Scientist: The target is a DinB-like domain-containing protein from the Bacteroidota/Chlorobiota group: MSSLPKELKLISDEFRNMKIESASFLEKVKDSEFNKRPPDGGWSIAECIDHLIVTGADYCDIFENGLKKLEEKNLRYTGEMKYSWIGSKFIANVEPPVKKKFKSPGKWQPDSKINKAKATAAYLQLQDRWMDLVERSAPWDLTKVRLPSPAVSWIKFSAFVILEVNAAHQRRHLEQAKNVKRNLK

The starting design is a 68-residue minibinder: MTEAQRIGTEALDKVRAYALNGEGEPEDVLRALEKMYRAFVEENADEQDLIDARNLIAVFRKAVEAQQ

Backbone model:
Amino acid sequence: MSSLPKELKLISDEFRNMKIESASFLEKVKDSEFNKRPPDGGWSIAECIDHLIVTGADYCDIFENGLKKLEEKNLRYTGEMKYSWIGSKFIANVEPPVKKKFKSPGKWQPDSKINKAKATAAYLQLQDRWMDLVERSAPWDLTKVRLPSPAVSWIKFSAFVILEVNAAHQRRHLEQAKNVKRNLK
Amino acid sequence: MTEAQRIGTEALDKVRAYALNGEGEPEDVLRALEKMYRAFVEENADEQDLIDARNLIAVFRKAVEAQQ
């Protein structure tokens, strides 16, 4: 932790905090509440968590490829990584579009409930993966590689923006899940 | 919010509408992005913002050329 650039320490602490908070929160969510959608018809707690698992895996893969490029080109951290308002603003408000579902002939799959224990484990493991990626980033200048946005792959932003937006994206949906819990009766 | 950020919000909304929904014309998006870039330059914006603005402009210049 003391070896991380200051910009990365803040993000690593946020991943750690989200891991601790989500574990405590999900432990308190009853099995009967986990898949229950709120009265307004929005996402259930389960759907919020599953969304974060799916999008987080995509973000992690993209970011790891960026690290490999930085390592290959030896593009080292030089004491500062600057925030981009444009990148942050654009990505923060882009949700992946709902992909058209395809049904194969003779195959139909009804909606199934998300298993709480499996989703919790996967979500906590995602935070561990992010903290590991942040640690591996320590030598490198994350502003020196541009990576496709997960939702709009032909628009690219720095690996640093991708990392920051992911942390904010997770915080937003975790708070959404907490609000769902508060509004269930 | 600065004037550049207000102009930028409008430009980025047009980018999202075009990129995600196919809404709007690339020429209109390009003009909004160029306005955003000029505003950021006038306010001495950080290097990372200027890079992102120029990259978006380049993408939409190609989109406009492809329609000709």
């Amino acid at each position: 932790m003391s070896s991380l650039p200051k910009e990365l320490k803040l993000i690593s602490d946020e991943f750690r905090n989200m891991k601790i908070e989500s574990a405590s929160f999900l432990e308190k969510v009853k099995d009967s509440e986990f898949n229950k959608r709120p009265p307004d018809g929005g996402w259930s707690i389960a759907e919020c968590i599953d969304h974060l698992i799916v999008t987080g895996a995509d973000y992690c893969d993209i970011f790891e490829n960026g690290l490999k490029k930085l390592e290959e080109k030896n593009l080292r951290y030089t004491g500062e990584m600057k925030y981009s308002w444009i990148g942050s603003k654009f990505i923060a408000n882009v949700e992946p579009p709902v992909k058209k579902k395809f049904k194969s002939p003779g195959k139909w799959q009804p909606d199934s409930k998300i298993n709480k224990a499996k989703a919790t484990a996967a979500y906590l493991q995602l935070q561990d993966r992010w903290m590991d990626l942040v640690e591996r980033s320590a030598p490198w200048d994350l502003t020196k590689v541009r990576l496709p946005s997960p939702a709009v792959s032909w628009i690219k932003f720095s690996a640093f923006v991708i990392l920051e937006v992911n942390a904010a994206h997770q915080r937003r949906h975790l708070e959404q899940a907490k609000n769902v819990k508060r509004n269930l009766k | 919010m600065t004037e550049a950020q207000r102009i930028g919000t409008e430009a980025l909304d047009k980018v999202r509408a075009y990129a995600l929904n196919g809404e709007g014309e690339p020429e209109d998006v390009l003009r909004a992005l160029e306005k955003m870039y000029r505003a950021f330059v006038e306010e001495n914006a950080d290097e990372q913002d200027l890079i992102d603005a120029r990259n978006l402009i380049a993408v939409f210049r190609k989109a406009v050329e492809a329609q000709q």

Where do they meet?

Colleague: The binder's three helices face the target's helical stretch from W85 to V94, along with R146, F157 and the loop carrying V152, W154 and I155. All structures and binding outcomes here are computed, not measured. Each variant is compared with the reference, the best design so far.

Scientist: In the binder's third helix, F60 rests against target W154. What does F60R do?

Colleague: It is predicted to bind worse. Arginine still reaches W154, but probably makes a poorer partner than an aromatic ring. Some first-helix contacts with target F90 and V94 also disappear.

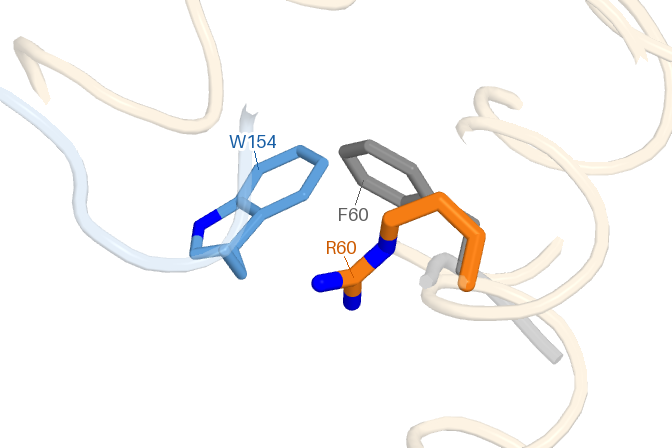
F60R beside target W154, with the old side chain gray, the new one orange and target residues blue. Only one of the repeated predictions is pictured each time, with dashes for its possible hydrogen bonds; the text goes by what most predictions agree on, which may be fewer bonds.

Scientist: G8, in the first helix, just grazes target W85. What about G8Y?

Colleague: Computed binding falls sharply, and the model cannot place the binder reliably. There may be no room for a ring here.

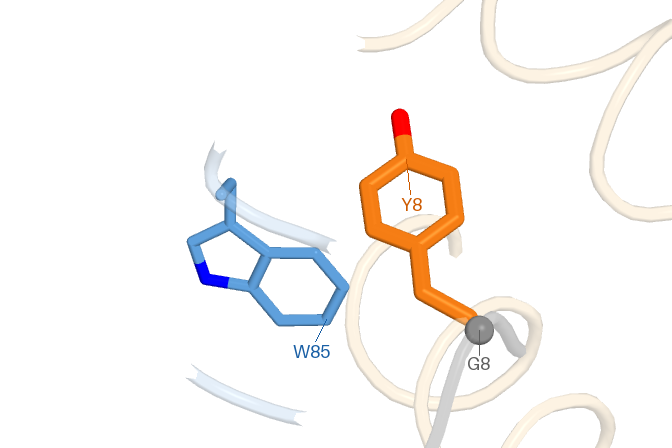
G8Y with target W85.

Scientist: Further along that helix, R16 touches target F90, N93 and V94. And R16L?

Colleague: The calculation favors it, so it becomes the reference. Leucine keeps F90 and N93 and trades V94 for F102, while binder D13 gains a salt bridge to target K100. An uncharged, nonpolar side chain probably suits this aromatic patch bordered by lysines.

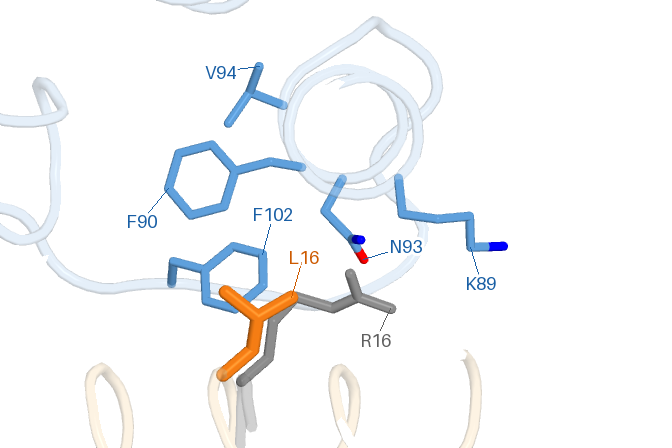
R16L among target K89, F90, N93, V94 and F102.

Scientist: Does L16I matter, given leucine's contacts with target F90, N93 and F102?

Colleague: Computed binding is about level, so leucine stays. Isoleucine keeps F90 and N93, suggesting the F102 contact is dispensable.

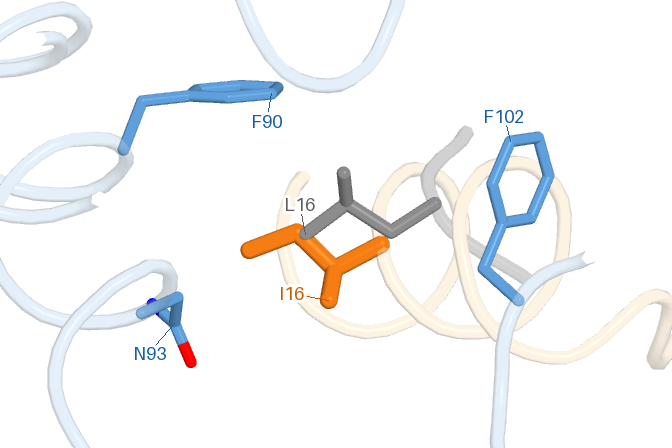
L16I with target F90, N93 and F102.

Scientist: E47, in the third helix, has no steady contact with the target. What happens with E47F?

Colleague: It is much less likely to bind, by the model. Phenylalanine finds no partner either, while binder Q48 loses a hydrogen bond to target R146 and binder I51 loses contact with it. The effect seems indirect, and the contacts don't explain how it arises.

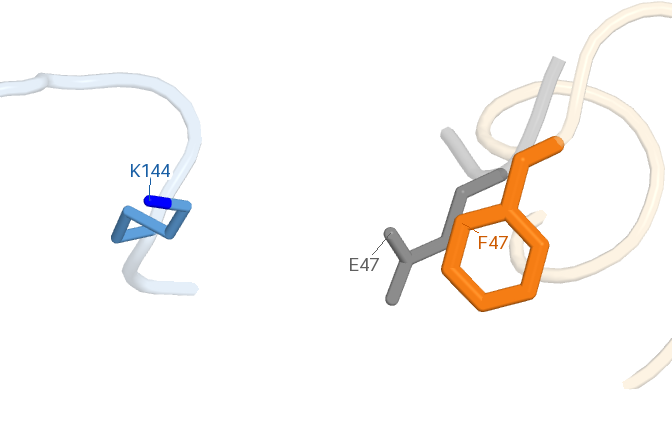
E47F near target K144.

Scientist: Binder D49 lies against target S84 and W85, hydrogen-bonding to the backbone of W85 and I86. How does D49T fare?

Colleague: It is strongly disfavored by the calculation, with no dependable binding geometry. Aspartate is well suited to accepting hydrogen bonds from backbone amides at the start of a helix, and threonine probably cannot reproduce that.

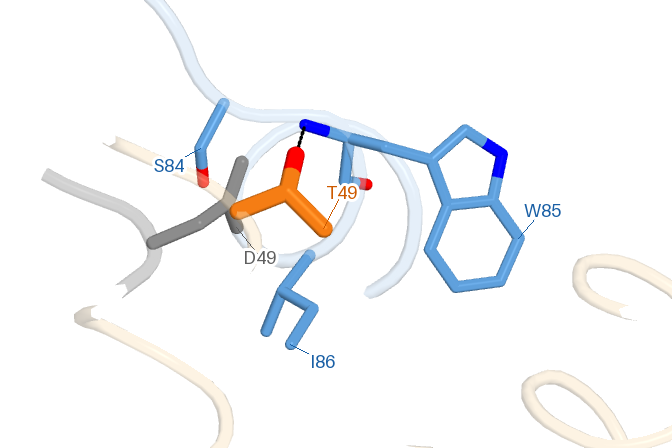
D49T with target S84, W85 and I86.

Scientist: Consider Q5N, T9I, Q48Y and D49S together. Q5 touches target W85, T9 brushes W85 and K89, Q48 meets S84 and hydrogen-bonds to R146, and D49 holds the target backbone.

Colleague: That variant is predicted to bind far worse, and its placement is uncertain. Losing D49 is a plausible cause, but no mutation is isolated.

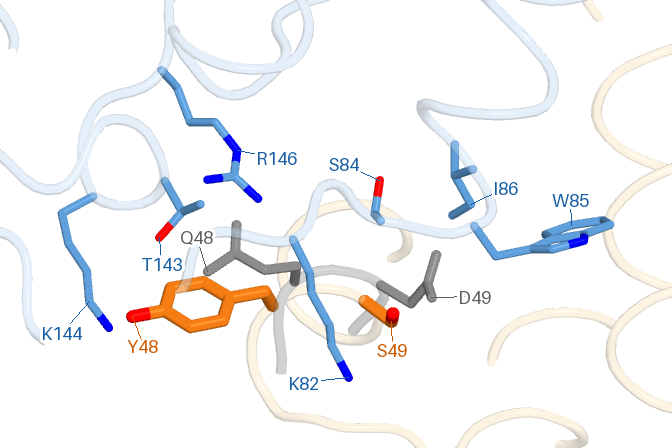
Q48Y and D49S laid onto the reference pose, near target S84, W85, I86 and R146.

Scientist: Back at L16, against target F90, N93 and F102, what does L16M give?

Colleague: Essentially the same predicted binding, so the reference stands. Methionine touches only F90, and the bridge from binder D13 to target K100 disappears. The position seems to tolerate several nonpolar shapes.

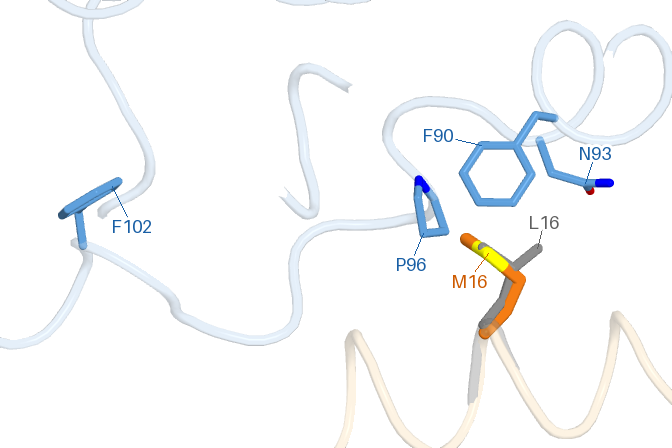
L16M with target F90, N93, P96 and F102.

Scientist: V59, in the third helix, contacts target W154. And V59I?

Colleague: The calculation has no real preference, and valine stays. Isoleucine also reaches target I155, but that extra contact brings no clear computed gain.

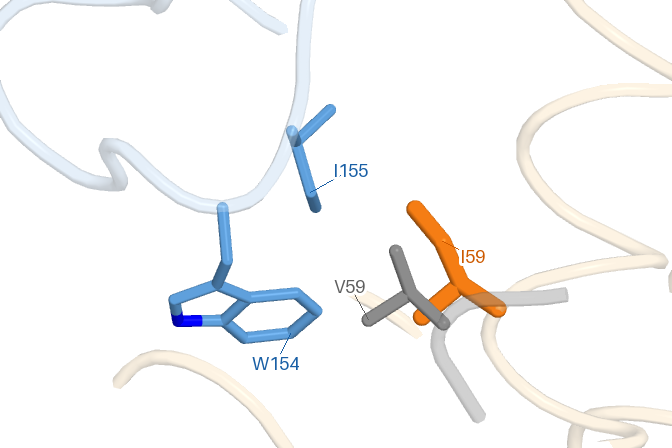
V59I with target W154 and I155.

Scientist: What about D13N, at the first-helix aspartate that pairs with target K100?

Colleague: Computed binding drops steeply, leaving no trustworthy pose. The negative charge may matter near the target's lysines. Yet L16M loses that salt bridge at little predicted cost, so the bridge alone doesn't explain this.

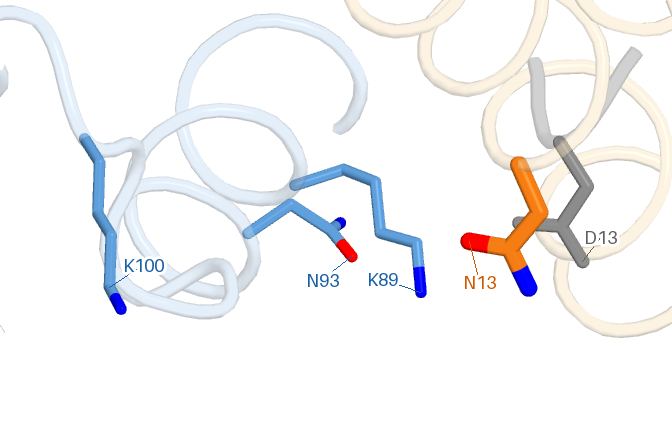
D13N with target K89, N93 and K100.

Scientist: Take D13A, A19L, M36R and L56M. D13 pairs with target K100, A19 touches V152 and W154, M36 in the second helix touches I86, and L56 touches I155.

Colleague: By the model, this is far less likely to bind, and no pose is convincing. Removing D13's charge, crowding the target loop or putting arginine against I86 could each contribute.

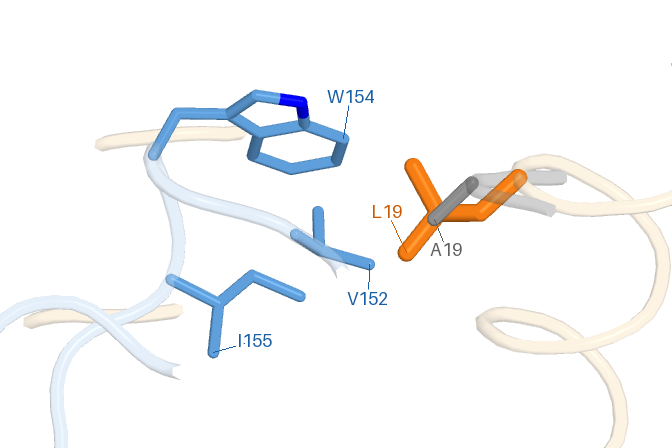
A19L laid onto the reference pose, near target V152, W154 and I155.

Scientist: How about L12A, V15Q, Y18R and D52N? L12 lies against target W85, I86 and K89, V15 skims I155, and Y18 touches W154. D52 hydrogen-bonds to S84, contacts I86 and F157, and forms a salt bridge with R146.

Colleague: The calculation heavily disfavors the set and settles on no clear arrangement. Losing both nonpolar surface and the charge facing R146 could explain it, though their shares are unknown.

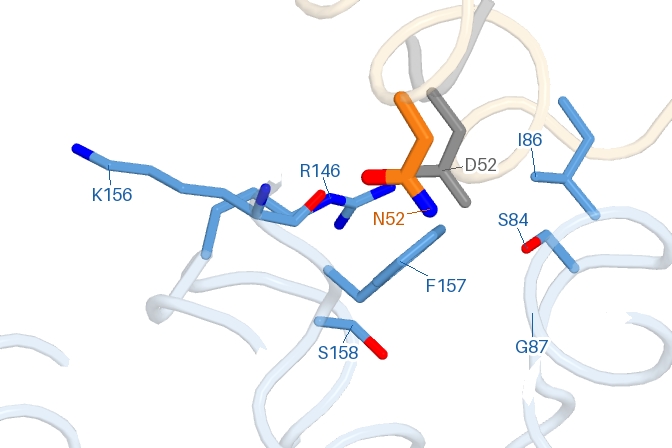
D52N laid onto the reference pose, near target S84, I86, R146 and F157.

Scientist: D49 hydrogen-bonds to the backbone of target W85 and I86. What does D49P do?

Colleague: It is predicted to bind much worse, without a reliable pose. Proline's side chain cannot accept those bonds and may disturb the binder's helix. As with threonine, the missing carboxylate is a likely cause.

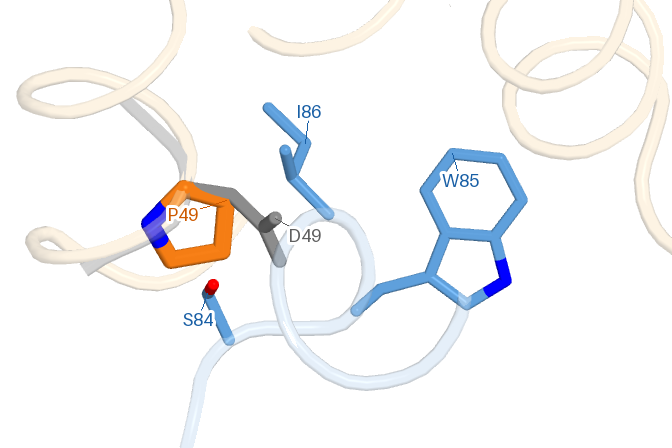
D49P laid onto the reference pose, near target S84, W85 and I86.

Scientist: And T9M, Q48D, D49L and F60E? T9 lightly touches target W85 and K89, Q48 bonds to R146, D49 bonds to the backbone, and F60 meets W154.

Colleague: Computed binding goes far down, and the binder's position is unresolved. Other single mutations at both 49 and 60 are disfavored, making those reasonable suspects.

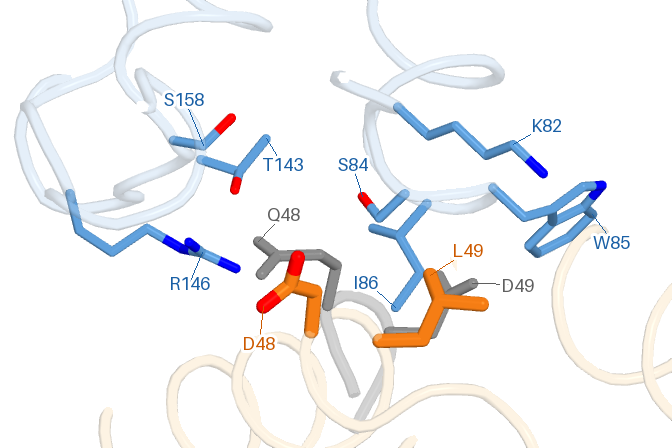
D49L and Q48D laid onto the reference pose, near target S84, W85, I86 and R146.

Scientist: What of Q5E, V15Y, L56F and V59I? Q5 touches target W85, V15 grazes I155, L56 rests on I155, and V59 on W154.

Colleague: The model finds binding much less likely and offers no firm pose. V59I alone is neutral, so suspicion falls on the others, perhaps two new rings crowding I155.

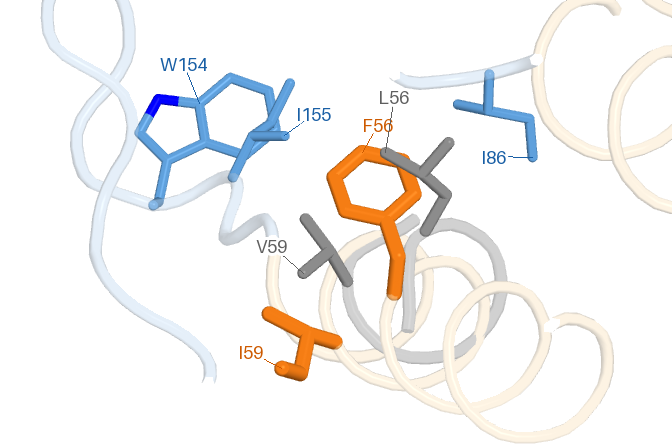
L56F and V59I laid onto the reference pose, near target I86, W154 and I155.

Scientist: Now L12M, L16P, L20M and A63L. L12 contacts target W85, I86 and K89, L16 contacts F90, N93 and F102, and L20 contacts F102 and V152. A63, in the third helix, has no steady partner.

Colleague: This variant is predicted to bind better and becomes the reference. M12 keeps leucine's partners, P16 touches only N93, M20 reaches F90, V94 and V152, and L63 meets W154. Binder D13 loses its salt bridge. Fuller coverage of the target's nonpolar surface may be the reason, but no single mutation can be credited.

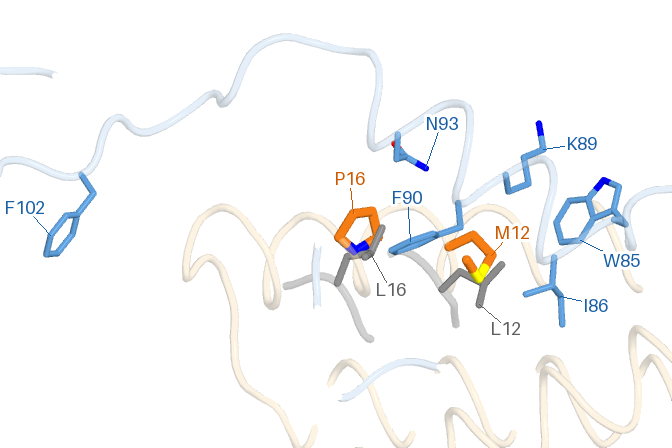
L12M and L16P with target W85, I86, K89, F90, N93 and F102.

Scientist: Suppose M12L, M20L and L63A give up those methionine and leucine side chains, alongside Q48E, where glutamine hydrogen-bonds to target R146?

Colleague: Computed binding goes down, so the reference stays. L12 keeps the same partners and E48 forms a salt bridge with R146. However, L20 shifts from F90 and V94 toward F102 and A151, and A63 loses W154. That fits the coverage idea, although Q48E could also contribute.

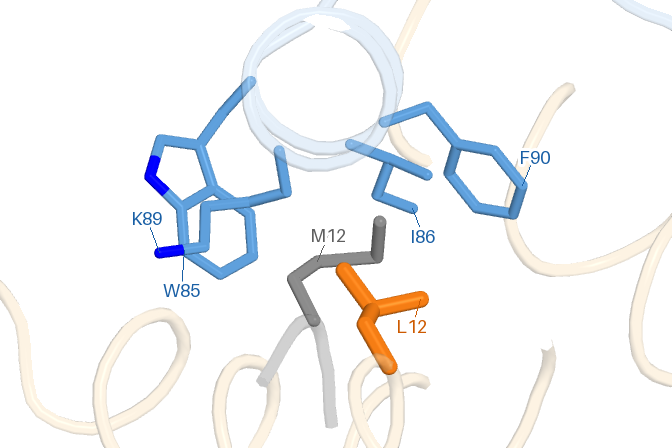
M12L with target W85, I86, K89 and F90.

Scientist: Which design comes out best?

Colleague: The one carrying L12M, R16P, L20M and A63L, predicted to bind far better than the start: MTEAQRIGTEAMDKVPAYAMNGEGEPEDVLRALEKMYRAFVEENADEQDLIDARNLIAVFRKLVEAQQ

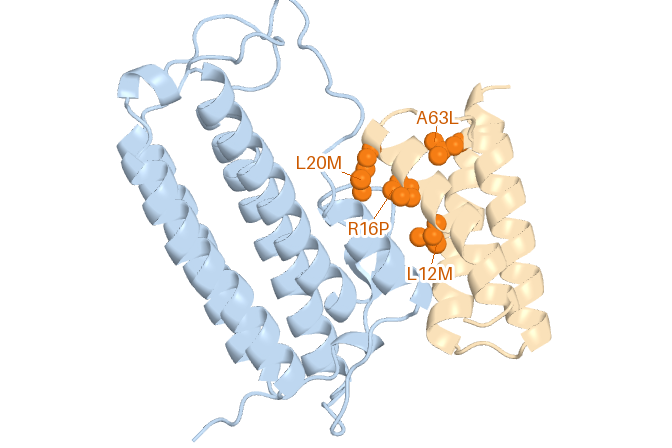
The final complex, with the target pale blue, the binder pale orange and side chains that differ from the start as orange spheres.

Scientist: What does this target want from a binder?

Colleague: The predictions favor a polar anchor beside broad nonpolar contact. In the anchor, binder D49 bonds to the backbone of target W85 and I86, while Q48 and D52 engage target R146. The evidence is strongest for aspartate at 49, since 48 and 52 change only in combinations.

Around it, binder M12, M36 and F40 cover target I86, with M12 and F40 also on W85. Binder M20 spans target F90, V94 and V152, and binder A19, L56, V59, F60 and L63 meet the loop carrying W154 and I155. At 16, leucine is favored over arginine, with isoleucine and methionine about equal to it, while proline is supported only in combination.

The calculations also favor keeping D13 and E47, for reasons the contacts leave unclear. They disfavor tyrosine at 8, arginine at 60 and every tested variant that replaces D49.